# Mutating a minibinder against a Roadblock/LAMTOR2 domain protein

The target is a Roadblock/LAMTOR2 domain-containing protein from Amantichitinum ursilacus.

Target sequence: MATVRQLMQEVIGQLFDRVSETRAALVSTADGMPLVSRFDTETDNNRVSAIFSSLLAVCETASKEINAGACQRAVVCADHANIVMVRIHLKGRVFTLALAFDADLMLGTALRTTTDLAQRIEQALAVAMPA

Starting minibinder: SKDEKLAKEVKKIIKELEKKYKKYKGNMSDKDKKKFKKKMKSLKKLLKEYKEAIKQAKKDGNTPKDQARLALVAFLIEVEIMGANAIIKNNQ

Co-folded model of the target and the binder:
């Protein structure tokens, strides 16, 4: 049986192969520790993971403050890239998936691609607990 | 088996983490102490779940479903160990 990390690495690798605009992928714990990462460029995985975890926490607080409910995703739209961050839920635990795409990729596509990848990881690891 | 070996190794790691906690708790904030203790509780519960999954896998003949459950619980154990070690390292 492939490990959970190996599964995440495989799914991310397939994304990089299929979507040429993909520049970075990161899966981290809720505490901001990196679990799996792949970057085009030299990057401090620990620092980036901590930054994204903090950003999502602020987004969640903002959503609660205006009674918008749980934060489903966060997006950073920059000059050259769009970064999409979503949650992955595994057996009652929450993880962060962050994907960065060239700005040439339509934002709607980036959002759908990121959501679909999170769902693939959740579904591949959604082992029905024995009754 | 490799799963039973992992369970024994996790038990050893828990003892080592508890020893490190006693050594370094004087450097820890109340928040870090509470977080570490919560992670240790979670880790012990996950080890119990892992042992139960091993027993069930032996009973079932180690089906693909059994293997997937073992892989998931082992992964969650790894995550908790990482978190506990990070707290210790930050307070050494």
């Amino acid at each position: 049986m492939a490990t959970v990390r190996q599964l995440m690495q495989e799914v991310i690798g397939q994304l990089f192969d299929r979507v040429s605009e993909t520049r970075a992928a990161l899966v981290s714990t809720a505490d901001g520790m990196p679990l799996v990462s792949r970057f085009d460029t030299e990057t401090d995985n620990n620092r980036v993971s901590a930054i994204f975890s903090s950003l999502l926490a602020v987004c969640e607080t903002a959503s609660k403050e205006i009674n918008a409910g749980a934060c489903q995703r966060a997006v950073v739209c920059a000059d050259h890239a769009n970064i999409v961050m979503v949650r992955i839920h595994l057996k009652g635990r929450v993880f962060t998936l962050a994907l960065a795409f060239d700005a040439d990729l339509m934002l709607g596509t980036a959002l759908r691609t990121t959501t679909d990848l999170a769902q693939r990881i959740e579904q591949a690891l959604a082992v029905a607990m024995p009754a | 088996s490799k799963d039973e070996k992992l369970a024994k190794e996790v038990k050893k790691i828990i003892k080592e983490l508890e020893k490190k906690y006693k050594k370094y708790k004087g450097n820890m904030s109340d928040k870090d102490k509470k977080k570490f203790k919560k992670k240790m509780k979670s880790l012990k519960k996950l080890l119990k779940e892992y042992k139960e999954a091993i027993k069930q896998a032996k009973k079932d003949g180690n089906t693909p479903k059994d293997q997937a459950r073992l892989a998931l619980v082992a992964f969650l154990i790894e995550v908790e160990i990482m978190g506990a070690n990070a707290i210790i390292k930050n307070n050494q």

All structures and binding effects described here come from computation, not from measurement.

## Helix 3 against the target's strands

By the model's reckoning, the Leu76Gln mutant is a far weaker binder than the starting design. Leu76, on the binder's helix 3, packs against the target's Lys91 and Arg93, whose long side chains offer a greasy surface below their charged tips. With glutamine, the complex cannot be modelled with confidence, suggesting that a polar amide is a poor substitute here.

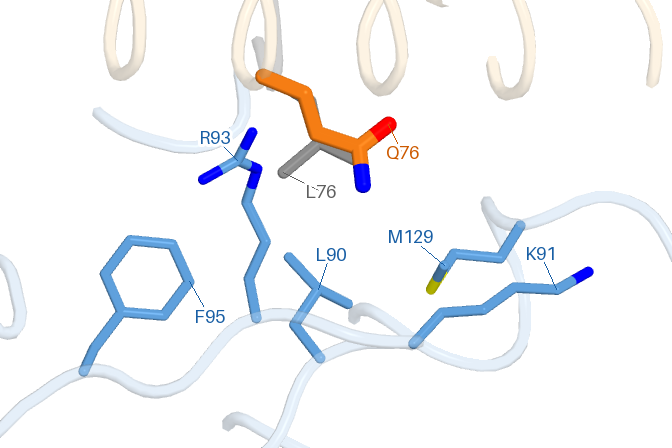
Leu76Gln near the target's Leu90, Lys91, Arg93 and Phe95, with the old side chain gray, the new one orange and target residues blue. Dashes in these pictures mark polar contacts in a single prediction; the text follows the consensus of the predictions, so the two can differ.

With Leu76Phe, predicted binding appears enhanced. The ring keeps leucine's contacts and also reaches the target's Leu90 and Phe95, while the binder's Phe75 picks up the target's Leu35. The broader hydrophobic patch presumably outweighs the loss of a salt bridge between binder Glu49 and target Lys91. This mutant becomes the parent, the design on which further mutations are made.

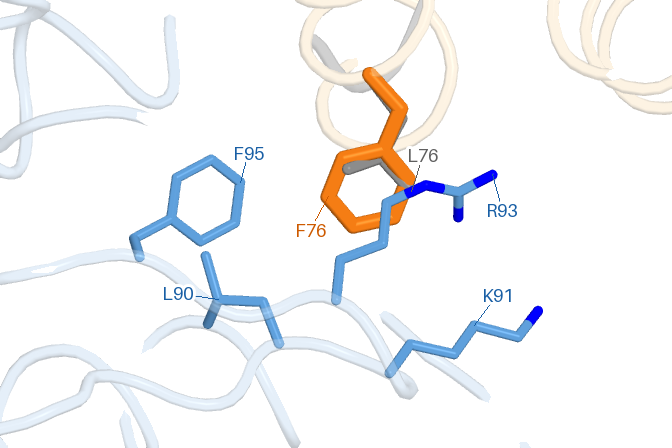
Leu76Phe beside the target's Leu90, Lys91, Arg93 and Phe95.

Predicted binding by the Val79Ile mutant trails that of the parent. One turn along helix 3, valine packs on the target's strand residues Thr29 and Phe95; isoleucine keeps Phe95 but trades Thr29 for Leu35. Both side chains are branched and hydrophobic, and this exchange does not obviously explain the decline. The parent keeps valine.

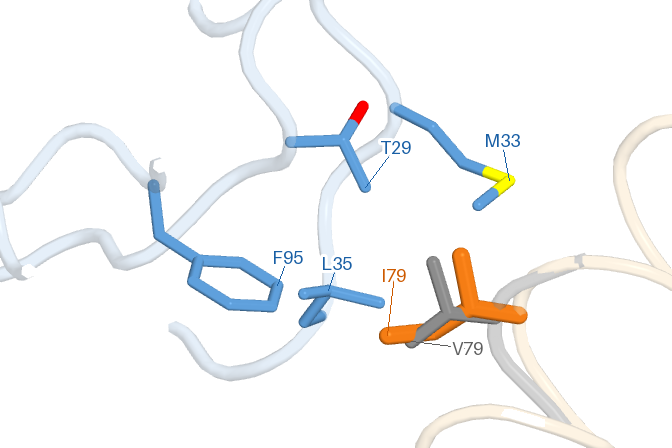
Val79Ile with the target's Thr29, Met33, Leu35 and Phe95.

## Charges facing Arg5 and Asp31

Our model estimates that Glu78Lys sharply diminishes binding. Glu78, on helix 3, forms a salt bridge with Arg5 in the target's N-terminal helix. Lysine would replace that attraction with repulsion, which probably explains why the mutant has no reliable placement on the target.

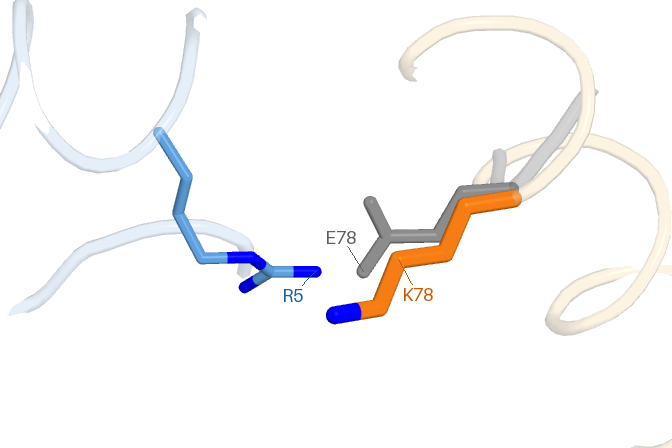
Glu78Lys laid onto the parent's pose, next to the target's Arg5.

The Lys39Arg mutant is, by the model's reckoning, about as good a binder as the parent. From helix 2, either side chain forms a salt bridge with Asp31 in a target loop. A positive charge seems to serve in either form, and the parent stays as it is.

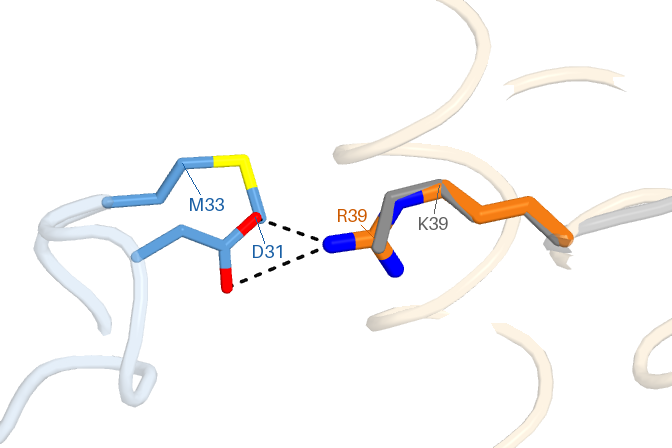
Lys39Arg near the target's Asp31 and Met33.

## The early turns of helix 3

In the presence of Ala71Leu, modelled binding appears greatly diminished. Alanine only grazes the target's Met1, Ala2 and Val4, whereas leucine packs on Met1 alone. That firmer contact does not account for the loss; possibly the larger side chain keeps helix 3 from settling against the target's N-terminus.

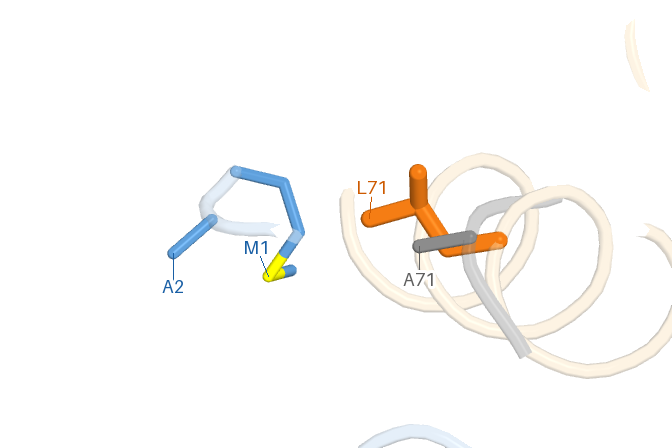
Ala71Leu beside the target's Met1 and Ala2.

The Leu72Met mutant falls behind the parent in predicted binding. Leucine here packs on the target's Met129, and methionine adds Val4, Leu125 and Ala128. The wider reach brings no benefit, perhaps because compact leucine suits the space better than a longer, more flexible chain. Leu72 stays.

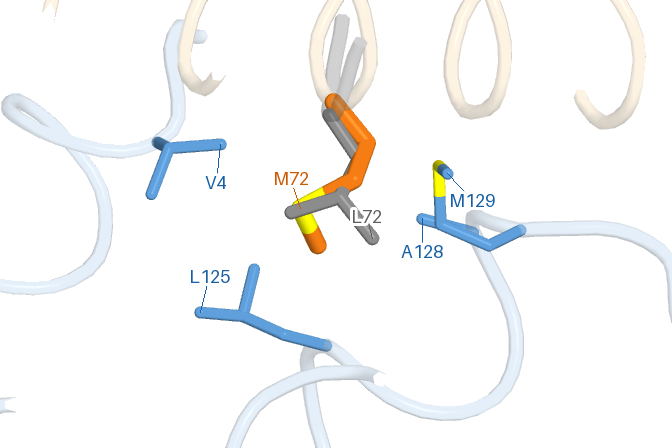
Leu72Met among the target's Val4, Leu125, Ala128 and Met129.

## Around Arg93

Our model estimates that Glu80Asp boosts binding. In the parent, Glu80 on helix 3 only brushes the target's Arg93, although the two form a salt bridge in the starting design. Aspartate restores that bridge, and the binder's Val73 gains packing on the target's Met129. The shorter side chain likely holds its carboxylate at a better distance from the arginine. Asp80 is carried forward.

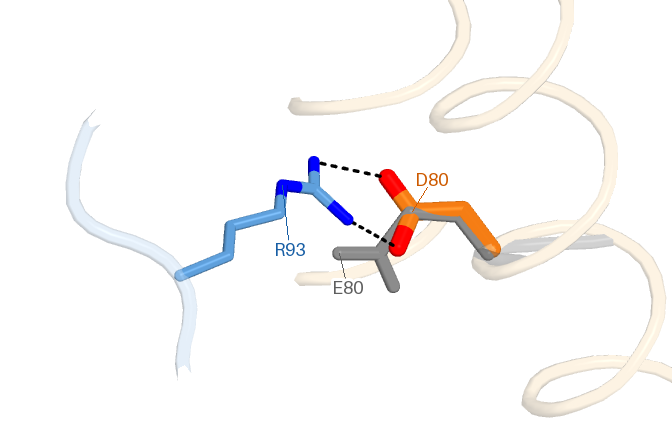
Glu80Asp facing the target's Arg93.

By the model's reckoning, a mutant combining Lys39Arg, Ala53Leu and Val79Ile is a stronger binder than the parent. Arg39 keeps the bridge to the target's Asp31, though it also brings a positive charge close to the target's Arg93. Position 53, on helix 2, has no consistent target contact as either residue. Where Val79 now packs only on the target's Phe95, Ile79 adds Leu35. Elsewhere, the binder's Lys65 gains the target's Val127, and its Ala68 and Ala71 gain Met1, while its Gln67 loses packing on Met1 and its Leu72 and Val73 lose Met129.

No one mutation can take the credit. On the earlier parent, Lys39Arg alone was predicted to be neutral and Val79Ile harmful, and Ala53Leu has not been tried alone. All three pass into the new parent.

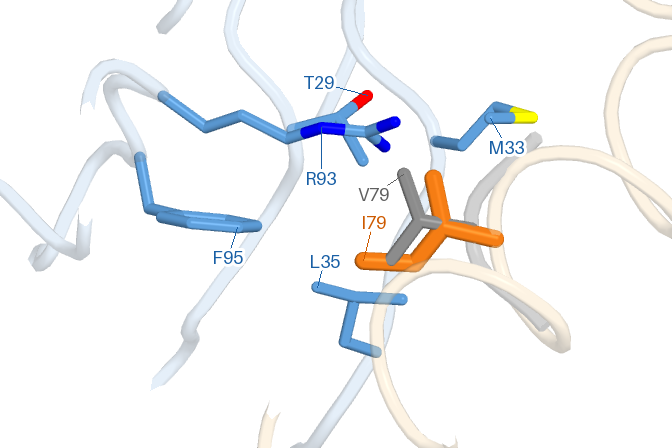
Val79Ile in the triple mutant, with the target's Thr29, Met33, Leu35, Arg93 and Phe95.

With Asp80Ser, computed binding appears severely weakened. Serine is short and uncharged, so it cannot reproduce aspartate's salt bridge with the target's Arg93, and the model finds no convincing arrangement of the two proteins. That bridge may be an important anchor.

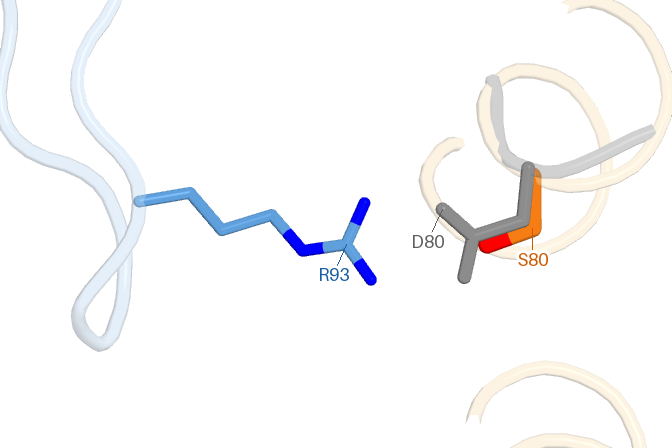
Asp80Ser laid onto the parent's pose, near the target's Arg93.

## Along the face of helix 3

Predicted binding by the Leu72Trp mutant lags far behind that of the parent. Leu72 now rests on the target's Leu90, Lys91 and Ala128; tryptophan keeps Leu90 and otherwise contacts Val4, Leu125 and Met129. The binder's Lys65 loses the target's Val127, its Ala68 loses Met1, and its Gln67 swaps a hydrogen bond to the Met1 backbone for simple packing. The bulky indole seems to unsettle this end of the helix, and like methionine it fares worse than leucine despite its reach.

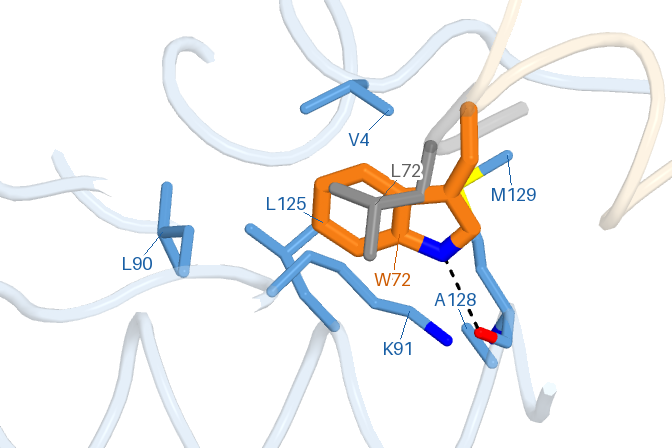
Leu72Trp among the target's Val4, Leu90, Lys91, Leu125, Ala128 and Met129.

Our model estimates that Asp80Asn greatly reduces binding. Asparagine has nearly the shape of aspartate and can form hydrogen bonds, but it cannot make the salt bridge to the target's Arg93, and no trustworthy complex emerges. Together with serine, it points to the negative charge as what matters here.

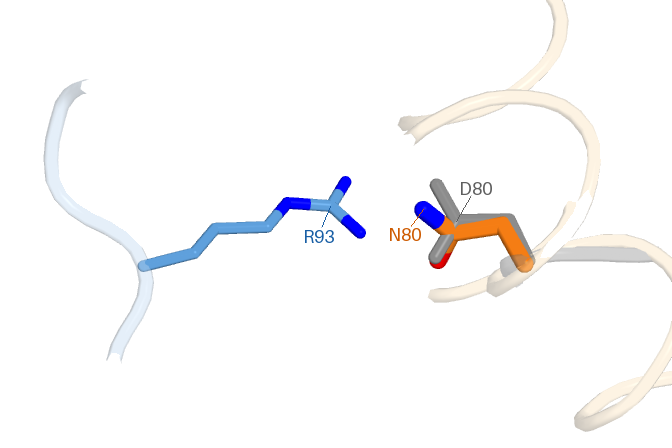
Asp80Asn laid onto the parent's pose, opposite the target's Arg93.

The Phe75Met mutant is, in the model, a much weaker binder than the parent. Phe75 spans the target's helical Val4 and Met8 and its strand residues Leu35 and Phe95, whereas methionine retains only Val4. The binder's Ile79 gains the target's Thr29, but its Gln67 and Ala71 lose their contacts with Met1 and its Leu72 loses Leu90. The broad ring apparently fills the space between helix and strands as a slender chain cannot.

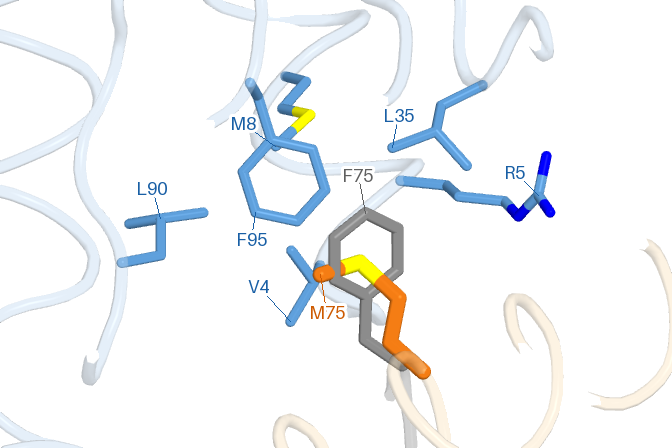
Phe75Met with the target's Val4, Arg5, Met8, Leu35, Leu90 and Phe95.

In the presence of Ile79Met, predicted binding appears drastically diminished. Isoleucine packs on the target's Leu35 and Phe95, while the methionine mutant cannot be positioned with any certainty. Since valine and isoleucine both allow a modelled complex, this site may need a short, branched side chain, with hydrophobicity alone being insufficient.

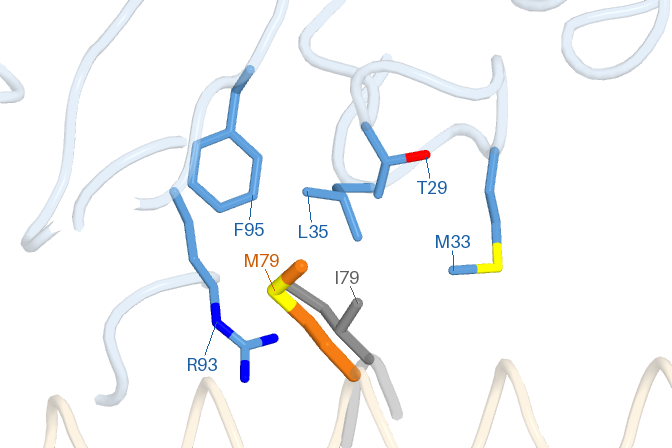
Ile79Met near the target's Thr29, Met33, Leu35, Arg93 and Phe95.

Computed binding by the Glu78Arg mutant falls far short of the parent's. Glutamate's salt bridge partner, the target's Arg5, would now face another arginine, and the binding mode becomes uncertain. As with lysine, charge reversal is the likely cause.

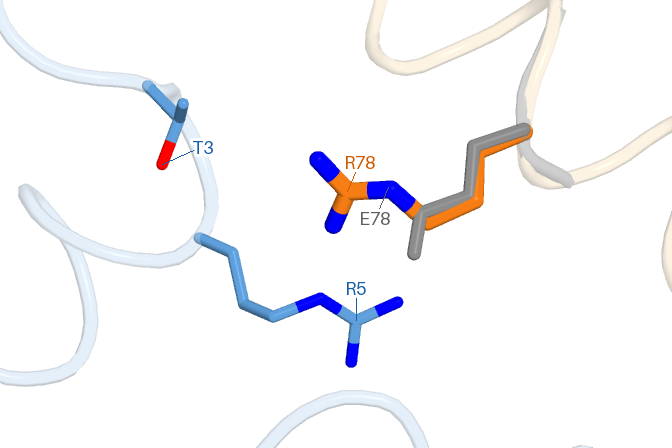
Glu78Arg laid onto the parent's pose, beside the target's Thr3 and Arg5.

## Near the target's termini

Our model estimates that Ala68Met diminishes binding. Early in helix 3, Ala68 touches both ends of the target chain, at Met1 and Ala128. Methionine keeps Ala128 but exchanges Met1 for Leu125 and Val127. The binder's Gln67 again trades its hydrogen bond to Met1 for packing, and its Leu72 loses the target's Leu90. A small residue probably lets the helix sit more snugly, and alanine is retained.

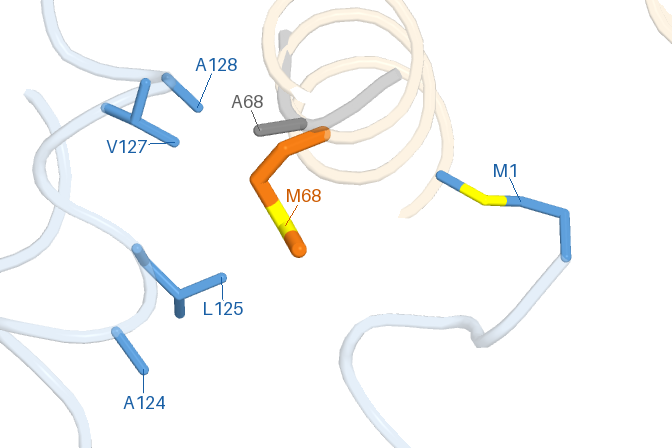
Ala68Met among the target's Met1, Ala124, Leu125, Val127 and Ala128.

By the model's reckoning, the mutant carrying Lys37Asp, Glu49Lys and Arg69Lys is a weaker binder than the parent. Positions 37 and 49, on helix 2, make no lasting target contact before or after. On helix 3, Arg69 packs on the target's Ala128, while lysine only skims Ala128 and Met129. The binder's Gln67, Ala68 and Ala71 also lose their contacts with the target's Met1. This looser fit may explain the decline, but it cannot be assigned to one mutation, and none is kept.

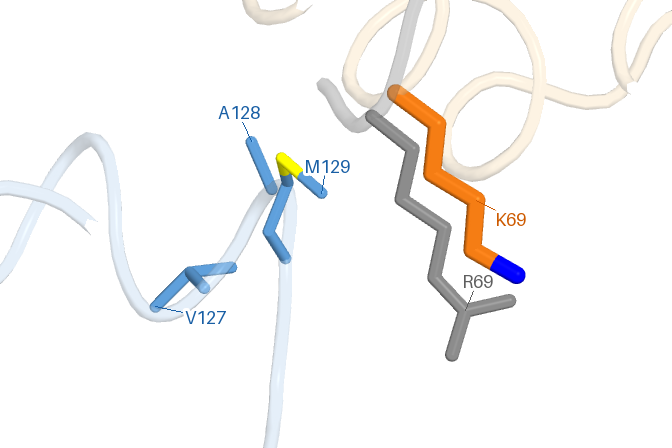
Arg69Lys near the target's Val127, Ala128 and Met129.

## What the target wants

The best design carries Lys39Arg, Ala53Leu, Leu76Phe, Val79Ile and Glu80Asp. Its interface is modelled with confidence, and it is predicted to bind far better than the starting design.

Final sequence: SKDEKLAKEVKKIIKELEKKYKKYKGNMSDKDKKKFKKRMKSLKKLLKEYKELIKQAKKDGNTPKDQARLALVAFFIEIDIMGANAIIKNNQ

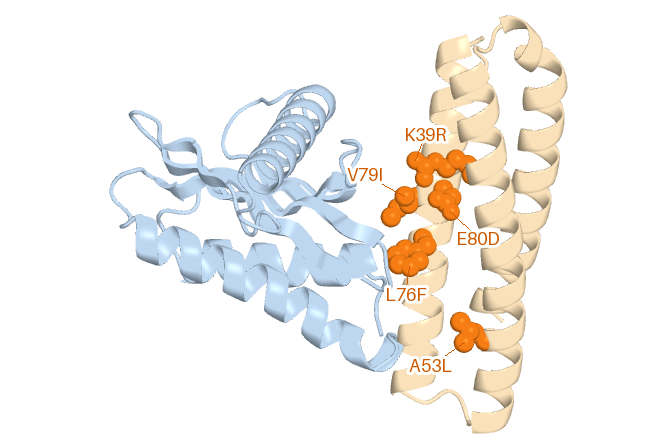
The final complex, with the target pale blue, the binder pale orange and side chains that differ from the start as orange spheres.

The predictions favor a hydrophobic face on the binder's helix 3. Phenylalanine at 75 covers the target's Val4, Met8, Leu35 and Phe95, and phenylalanine at 76 covers Leu90, Lys91, Arg93 and Phe95. Leucine is preferred at 72, and a branched residue at 79, where the choice between valine and isoleucine may depend on the surrounding sequence. The binder's Met82, never varied, extends this face to the target's Met33 and Leu35.

Around that face, the predictions favor complementary charges: glutamate at 78 for the target's Arg5, aspartate at 80 for its Arg93, and lysine or arginine at 39 for its Asp31. The binder's Ser42 and Gln67, also never varied, add hydrogen bonds to the target's Arg93 and Met1 backbone, respectively. Near the target's termini, small alanines at 68 and 71 are preferred.

The model argues against a positive charge at 78, a neutral residue at 80, a polar one at 76, methionine at 75 or 79, and larger side chains at 68, 71 or 72, even when they touch more of the target.